The target was a bacterial metallopeptidase family protein, possibly a single domain of it.

Target sequence: MVNLSQKEFDRMVHLAIRRIPEAIRKQLHNIIITVQRRPSRKLLAELDLPADEPLLGIFQGTPLTERSATVPPLYPDTIFLFQEPLEAMCANLEELQLEIEITVVHEVAHYLGMGEAELAALGYE

Starting nanobody sequence: QVQLQESGGGLVQAGGSLRLSCAASGNIFSTDRMGWYRQAPGKEREFVAAISGFGSTYYADSVKGRFTISRDNAKNTVYLQMNSLKPEDTAVYYCASRLRWYWGQGTQVTVSS

Co-folded model of the target and the binder:
């Protein structure tokens, strides 16, 4: 069972991000990555997800493919990572690092409007 | 888009077993987290079980010890083995992927007392 301090978890996030291919990682300069303990009930309701969903992460903001040249985004583009669900989903630290990496990659793909074929070409099939 | 098809539901007496299947059409990513969910009439959808791309599993407390989630990436299929079924397990069961925030059509499980 994985159970890290907040500081240890933040370090794991940084390690996981460094494994992400440069083509994706460079997009993170425009995206805030923040860690929360667990998803709020309000967030889950807004996403039409069950109140007990162990959500691992979520992108909040306007994907590049949906941006308007004339209407600025209301909030900074942010990827939330949820520490408790991520730790509960993983058997050890190696799996946790990989799951954080995959979670970030999938949320950046949402931001970029990437499809399944593009993710597969980067090794995330 | 990935499309998900649930099957294997039916009518079963309390204490019985069922095995649900979730077949993906299109590409299902072997690293993607898959989950099972359920919704009983008049209730909100609830989480049941999840499996990571690495095979690690997580269960709602209400099903822990009775249900087992598994995956076969070669067949693009996720399974839910349901044992020791109770009337409160009666629901439409759905599978979902975190890359797709949409629900399949579901499969009805009815557990009679």

All structures and binding outcomes described here were computed, with no affinity measurements behind them.

The first candidate combined A50→R in CDR2 with L99→Y in CDR3 (numbered sequentially along the chain) and was predicted to diminish binding greatly relative to the starting nanobody, the initial baseline. The binder's A50 had rested against target M89, and its L99 against target H106. The mutant could not be placed reliably on the target. Either larger side chain may have crowded its site.

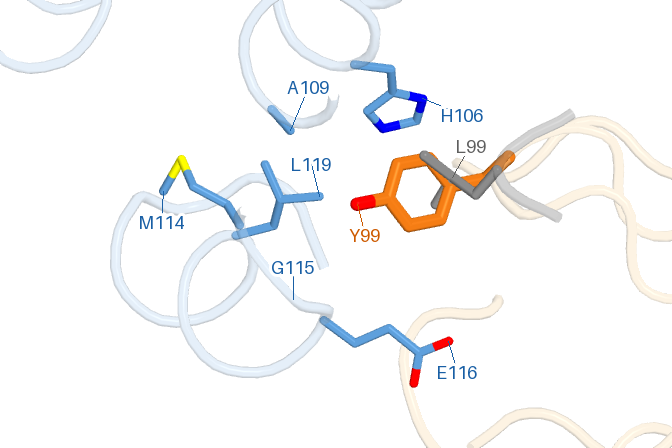
L99→Y is shown near target H106, E116 and L119, with the old side chain gray, the new one orange and target residues blue. Throughout, dashed lines are the polar contacts of just the one model drawn; the text goes by what most predictions agree on, which may be fewer bonds.

The mutation L99→I was predicted to be harmless, but offered no gain and was not kept. Isoleucine met target H106 as leucine had, although the binder's W103 lost contact with target P50. The position appeared to accept another aliphatic side chain of the same size.

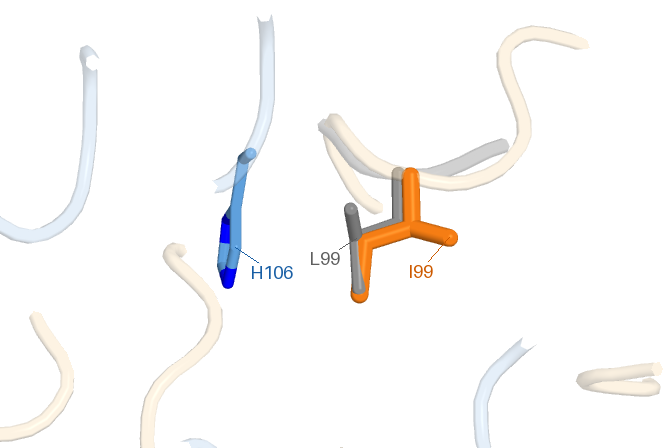
L99→I is shown beside target H106.

With I51→R in CDR2, the modelled interface deteriorated. Both residues only grazed target M89, but elsewhere binder Y58 left target A88, and binder R98 lost its hydrogen bond to target T103. Position 51 usually faces a nanobody's core, so a charge there may have disturbed the loop's support. The baseline stood.

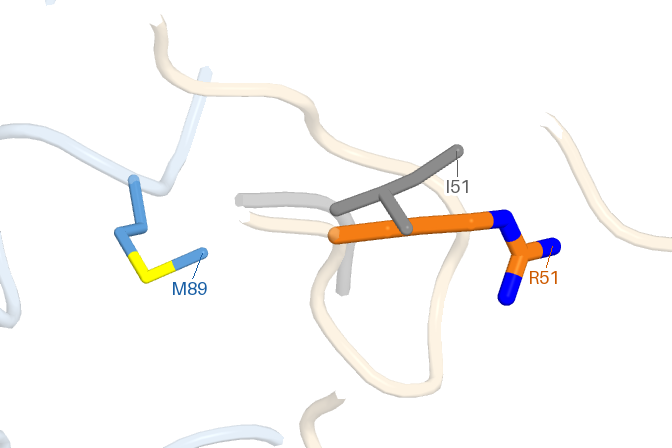
I51→R is shown near target M89.

S52→D, also in CDR2, was predicted to be very harmful. Serine had sat against target M89, whereas the aspartate variant had no dependable binding arrangement. A carboxylate is costly to bury beside methionine, and nearby target E99 could have repelled it. Its extra bulk may also have mattered.

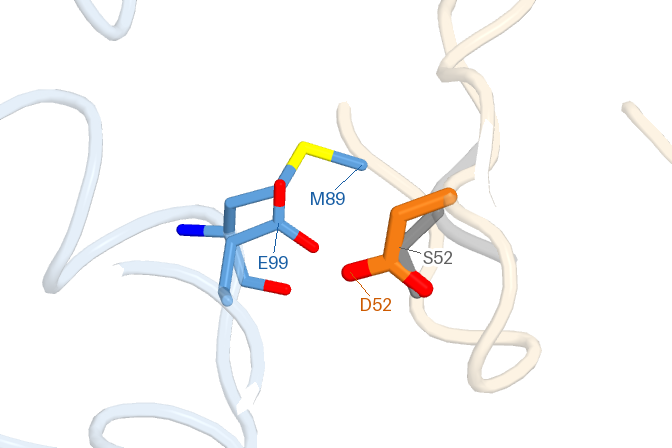
S52→D is overlaid on the baseline pose, near target M89 and E99.

Pairing S30→N in CDR1 with F54→D in CDR2 was predicted to diminish binding sharply. Binder S30 had hydrogen-bonded to the backbone of target E125, while F54 had covered target L98 and I102. No trustworthy complex emerged. Placing an acid near the target's glutamates was a plausible cause, but the two mutations were not tested separately.

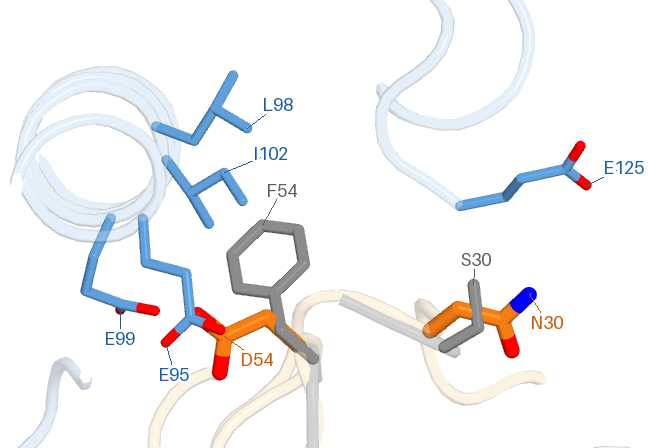
S30→N and F54→D are overlaid on the baseline pose, near target E95, L98, E99, I102 and E125.

At the same positions, S30→V with F54→Y made the modelled interface deteriorate. Tyrosine preserved the contacts with target L98 and I102, but valine, lacking a hydroxyl, gave up the hydrogen bond to target E125. Binder D32 also lost its contact with target H106, R98 its hydrogen bond to that histidine, and R45 its contact with target P50. These scattered losses suggested a shift in how the nanobody sat.

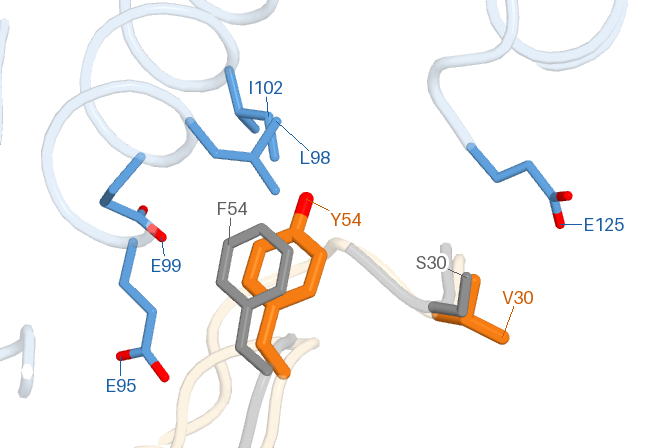
F54→Y and S30→V are shown with target L98, I102 and E125.

The candidate carrying S52→V and the CDR3 mutation R98→Y was predicted to be severely harmful. Binder S52 had touched target M89, and R98 had formed a salt bridge with target E99 and hydrogen bonds with target T103 and H106. The mutant's placement was too uncertain to interpret. Tyrosine could not supply arginine's charge, and branched valine may have fitted poorly in serine's place. The starting nanobody remained the baseline.

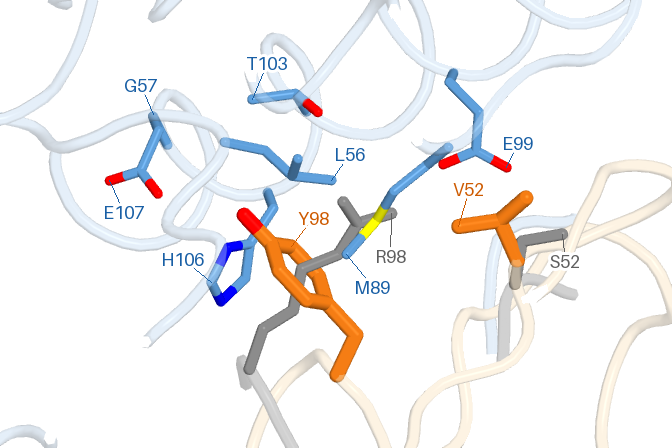
R98→Y and S52→V are shown with target M89, E99, T103 and H106.

F54→T together with T57→S, both in CDR2, was predicted to boost binding. The binder's T54 gave up phenylalanine's contact with target I102 but kept L98, and it both touched and hydrogen-bonded to target E99. Binder S52 also gained a hydrogen bond to E99. In exchange, binder R98 lost its links to target E99 and T103, and D32 its contact with target H106.

A small hydroxyl-bearing residue plausibly suited this helix, where acidic and hydrophobic side chains lay together. Position 57 made no lasting target contact before or after, though an indirect contribution could not be excluded. Both mutations entered the baseline.

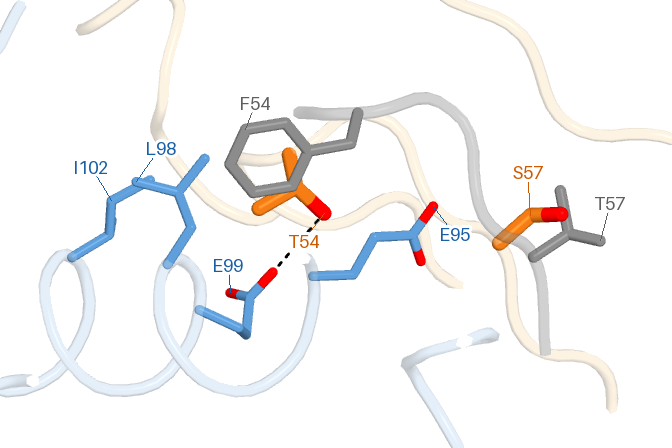
F54→T and T57→S are shown with target E95, L98, E99 and I102.

With S56→R and Y58→F in CDR2, the modelled interface deteriorated badly. Arginine traded serine's hydrogen bond to target E95 for one to the backbone of target M89, and lay along M89, C90 and A91. Phenylalanine kept tyrosine's contacts with target P54 and M89 but not A88, while binder T54 stopped resting against target E99. The new contacts apparently failed to make up for those displaced, and the pair was dropped.

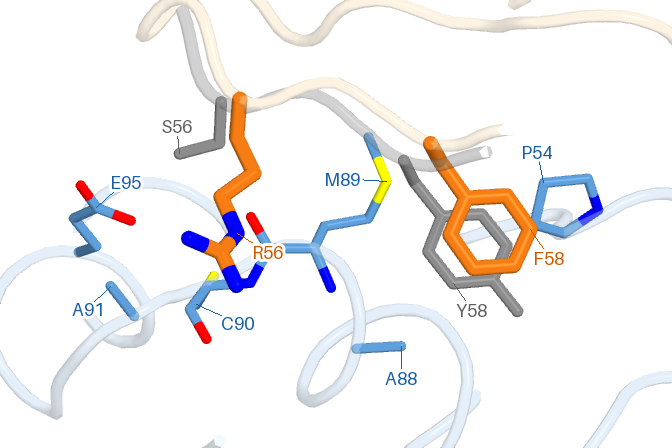
S56→R and Y58→F are shown with target P54, A88, M89, C90, A91 and E95.

G53→I in CDR2 was predicted to be helpful. Glycine had only brushed target E99 and I102, whereas isoleucine settled against I102 and hydrogen-bonded to E99 through its own backbone. Its neighbours rearranged: binder S52 and T54 lost their hydrogen bonds to E99, and T54 left target L98 and bonded to target E95. In CDR3, R100 gained a salt bridge with target E116. The added side chain probably covered hydrophobic surface that glycine had left open, though the wider changes may also have helped. I53 joined T54 and S57 in the baseline.

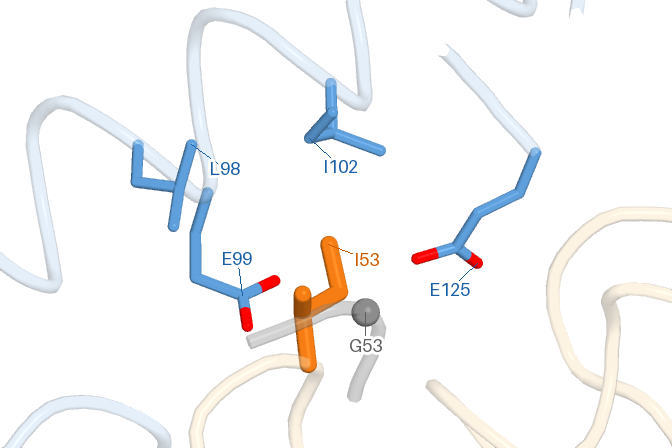
G53→I is shown with target L98, E99, I102 and E125.

Changing that residue again, I53→P, was predicted to diminish binding. Proline made only glancing contact with target E99 and I102, and binder Y58 lost target M89. Because proline has no backbone NH to donate, the loss of the hydrogen bond to E99 was a likely contributor, along with poorer coverage of I102. Isoleucine stayed.

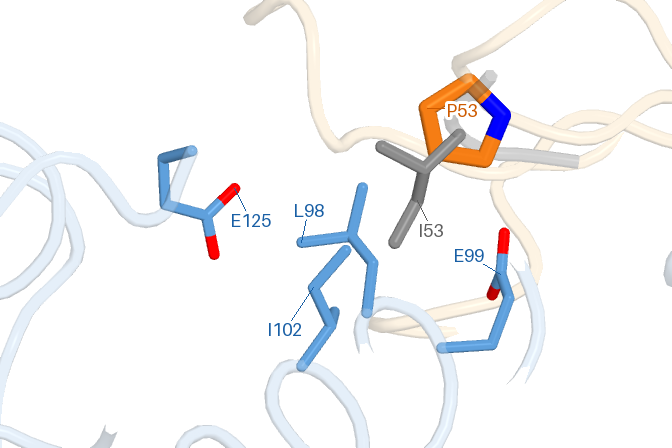
I53→P is shown with target L98, E99, I102 and E125.

W101→G in CDR3 was predicted to be highly harmful. Tryptophan had spread across L49, E53 and L55 of a target loop, and glycine held none of these contacts. Binder R45 and S52 also parted from target P50 and M89, respectively. The broad indole ring seemed to anchor this side of the interface.

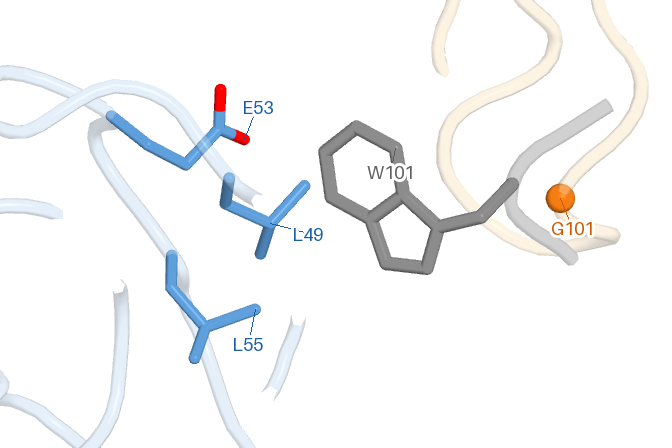
W101→G is shown with target L49, E53 and L55.

With S52→R, the modelled interface deteriorated drastically. In the baseline, this serine touched target M89 and hydrogen-bonded to target E95, but with arginine no convincing complex was found. Since aspartate had also failed here, limited room seemed a better explanation than charge alone. An acidic neighbourhood did not guarantee that arginine would fit.

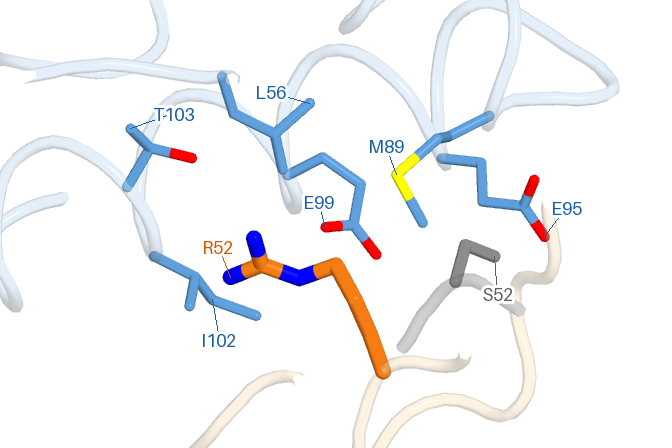
S52→R is shown with target L56, M89, E95 and E99.

A50→F combined with S56→V was predicted to diminish binding greatly. Binder A50 had by now only skimmed target M89, while S56 hydrogen-bonded to target E95. The mutant had no reliable pose from which to read contacts. Valine could not have made serine's side-chain bond, and phenylalanine may have been too large, but their effects could not be separated.

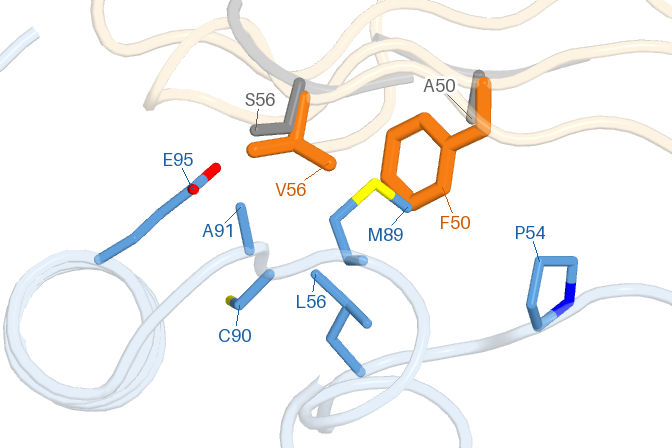
S56→V and A50→F are overlaid on the baseline pose, near target P54, L56, M89 and E95.

D32→N in CDR1 with I53→R left predicted binding about level. Asparagine removed a negative charge close to target E125 and hydrogen-bonded to that residue's backbone, while arginine lost isoleucine's hold on target E99 and I102. Binder F29 gained contacts with target I102, L119 and Y124, whereas S52 and R100 no longer lay closely against target M89 and E116, respectively. Gains and losses may have cancelled, and neither mutation was carried forward.

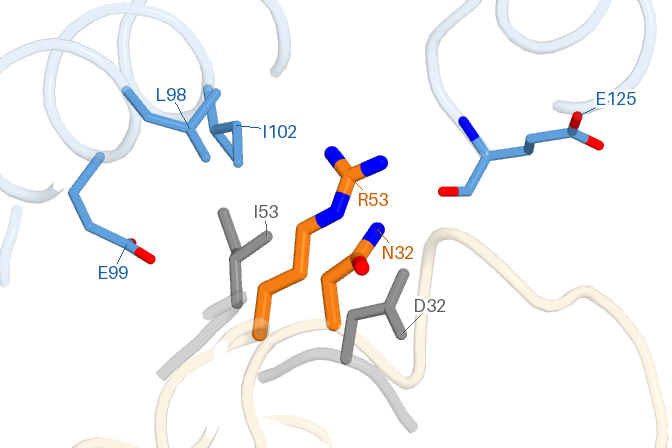
I53→R and D32→N are shown with target E99, I102 and E125.

I53→F with the CDR3 mutation R100→L was predicted to be very harmful. Phenylalanine retained the backbone hydrogen bond to target E99 and reached target L98 as well as I102. Leucine still touched target E116 but could not form arginine's salt bridge. A hydrophobic group against that acid, or excess bulk at position 53, may have been costly, though the modest contact changes did not explain so large a drop.

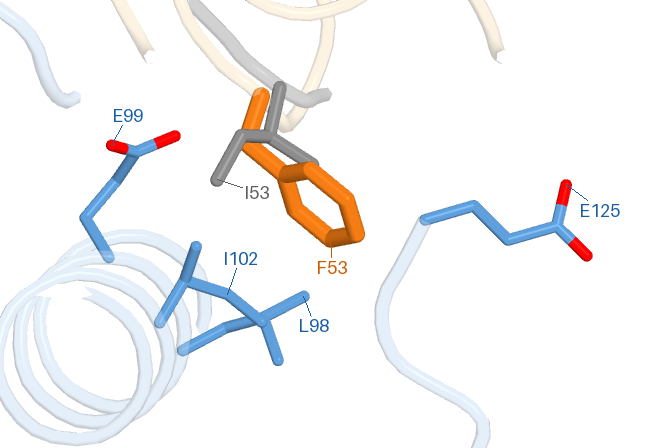
I53→F is shown with target L98, E99, I102 and E125.

Y58→F with R100→K was predicted to be harmless, without displacing the baseline. Phenylalanine kept the contacts with target P54, A88 and M89, suggesting that the hydroxyl was dispensable and that S56→R had been the likelier problem in the earlier pair. Lysine scarcely reached target E116, so the salt bridge itself seemed inessential, although retaining a positive charge may have mattered. Elsewhere, binder F29 gained target H106 and L119, and S52 lost target M89.

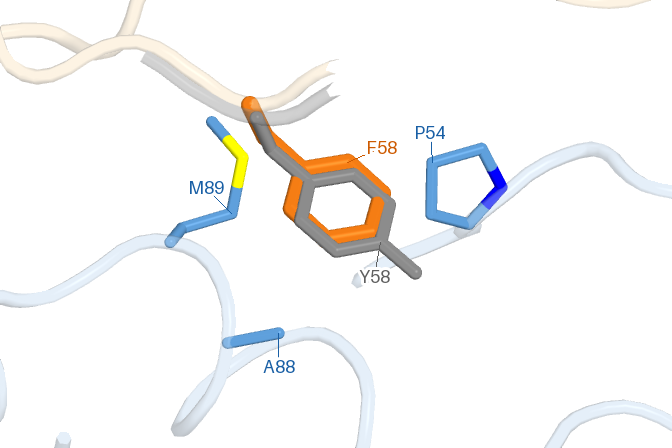
Y58→F is shown with target P54, A88 and M89.

S52→E together with T54→G, both in CDR2, was predicted to diminish binding steeply. Binder S52 and T54 had each hydrogen-bonded to target E95, with the serine also resting on target M89, and the mutant's position on the target could not be determined with confidence. Glutamate may have been both too long for this site and repelled by target E95 and E99, while glycine removed threonine's hydroxyl and could have loosened the loop. Neither mutation was tested alone, and the baseline was unchanged.

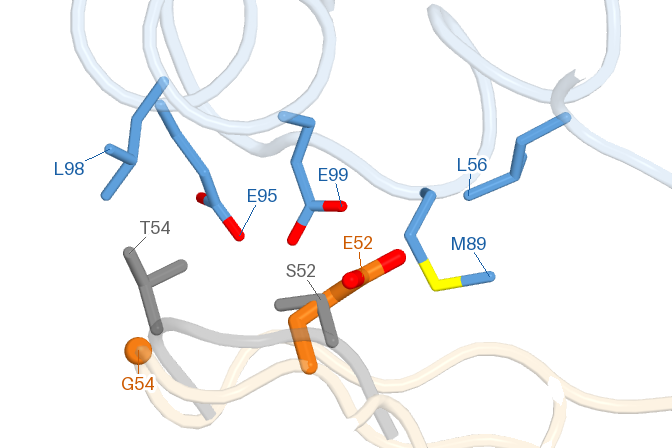
S52→E and T54→G are overlaid on the baseline pose, near target L56, M89, E95, L98 and E99.

The best design overall therefore carried G53→I, F54→T and T57→S, all in CDR2. Together they were predicted to boost binding greatly over the starting nanobody, although confidence in the modelled interface was only moderate.

Final nanobody sequence: QVQLQESGGGLVQAGGSLRLSCAASGNIFSTDRMGWYRQAPGKEREFVAAISITGSSYYADSVKGRFTISRDNAKNTVYLQMNSLKPEDTAVYYCASRLRWYWGQGTQVTVSS

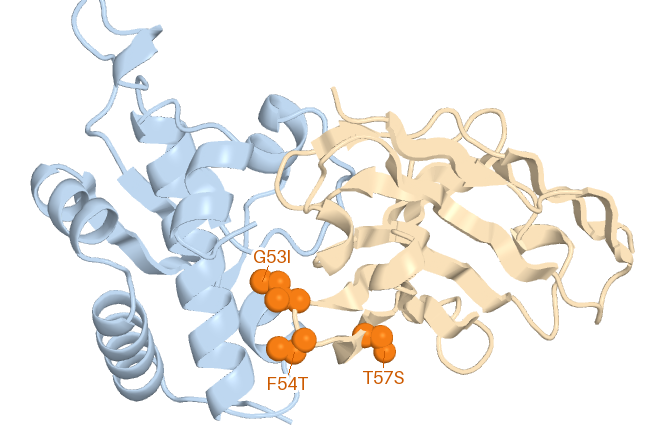
The whole final complex is shown with the target pale blue, the binder pale orange and the side chains of I53, T54 and S57 as orange spheres.

Against this target, the predictions favored a CDR2 that matched the mixed chemistry of the helix bearing E95, E99 and I102. Small hydroxyl residues at binder positions 52, 54 and 56 hydrogen-bonded to target E95. Isoleucine at position 53 covered target I102 while its backbone bonded to E99, which also formed a salt bridge with binder R33.

Aromatic residues held the target's loop from L49 to L55. Binder W101 had the clearest support, alongside the untested Y37 and F47, and either tyrosine or phenylalanine served at position 58 against target P54, A88 and M89. In CDR3, the models favored an aliphatic residue at 99 against target H106, and were consistent with keeping positive charges at 98 and 100, near target E53 and E116.

The predictions argued against larger or charged residues at binder position 52, arginine at 51, proline at 53 and removal of the ring at 101. Bulky residues at 50, aspartate or glycine at 54, replacement of S56 or R98, and phenylalanine at 53 with leucine at 100 also looked unfavorable, with less certainty because each was tried only as part of a pair.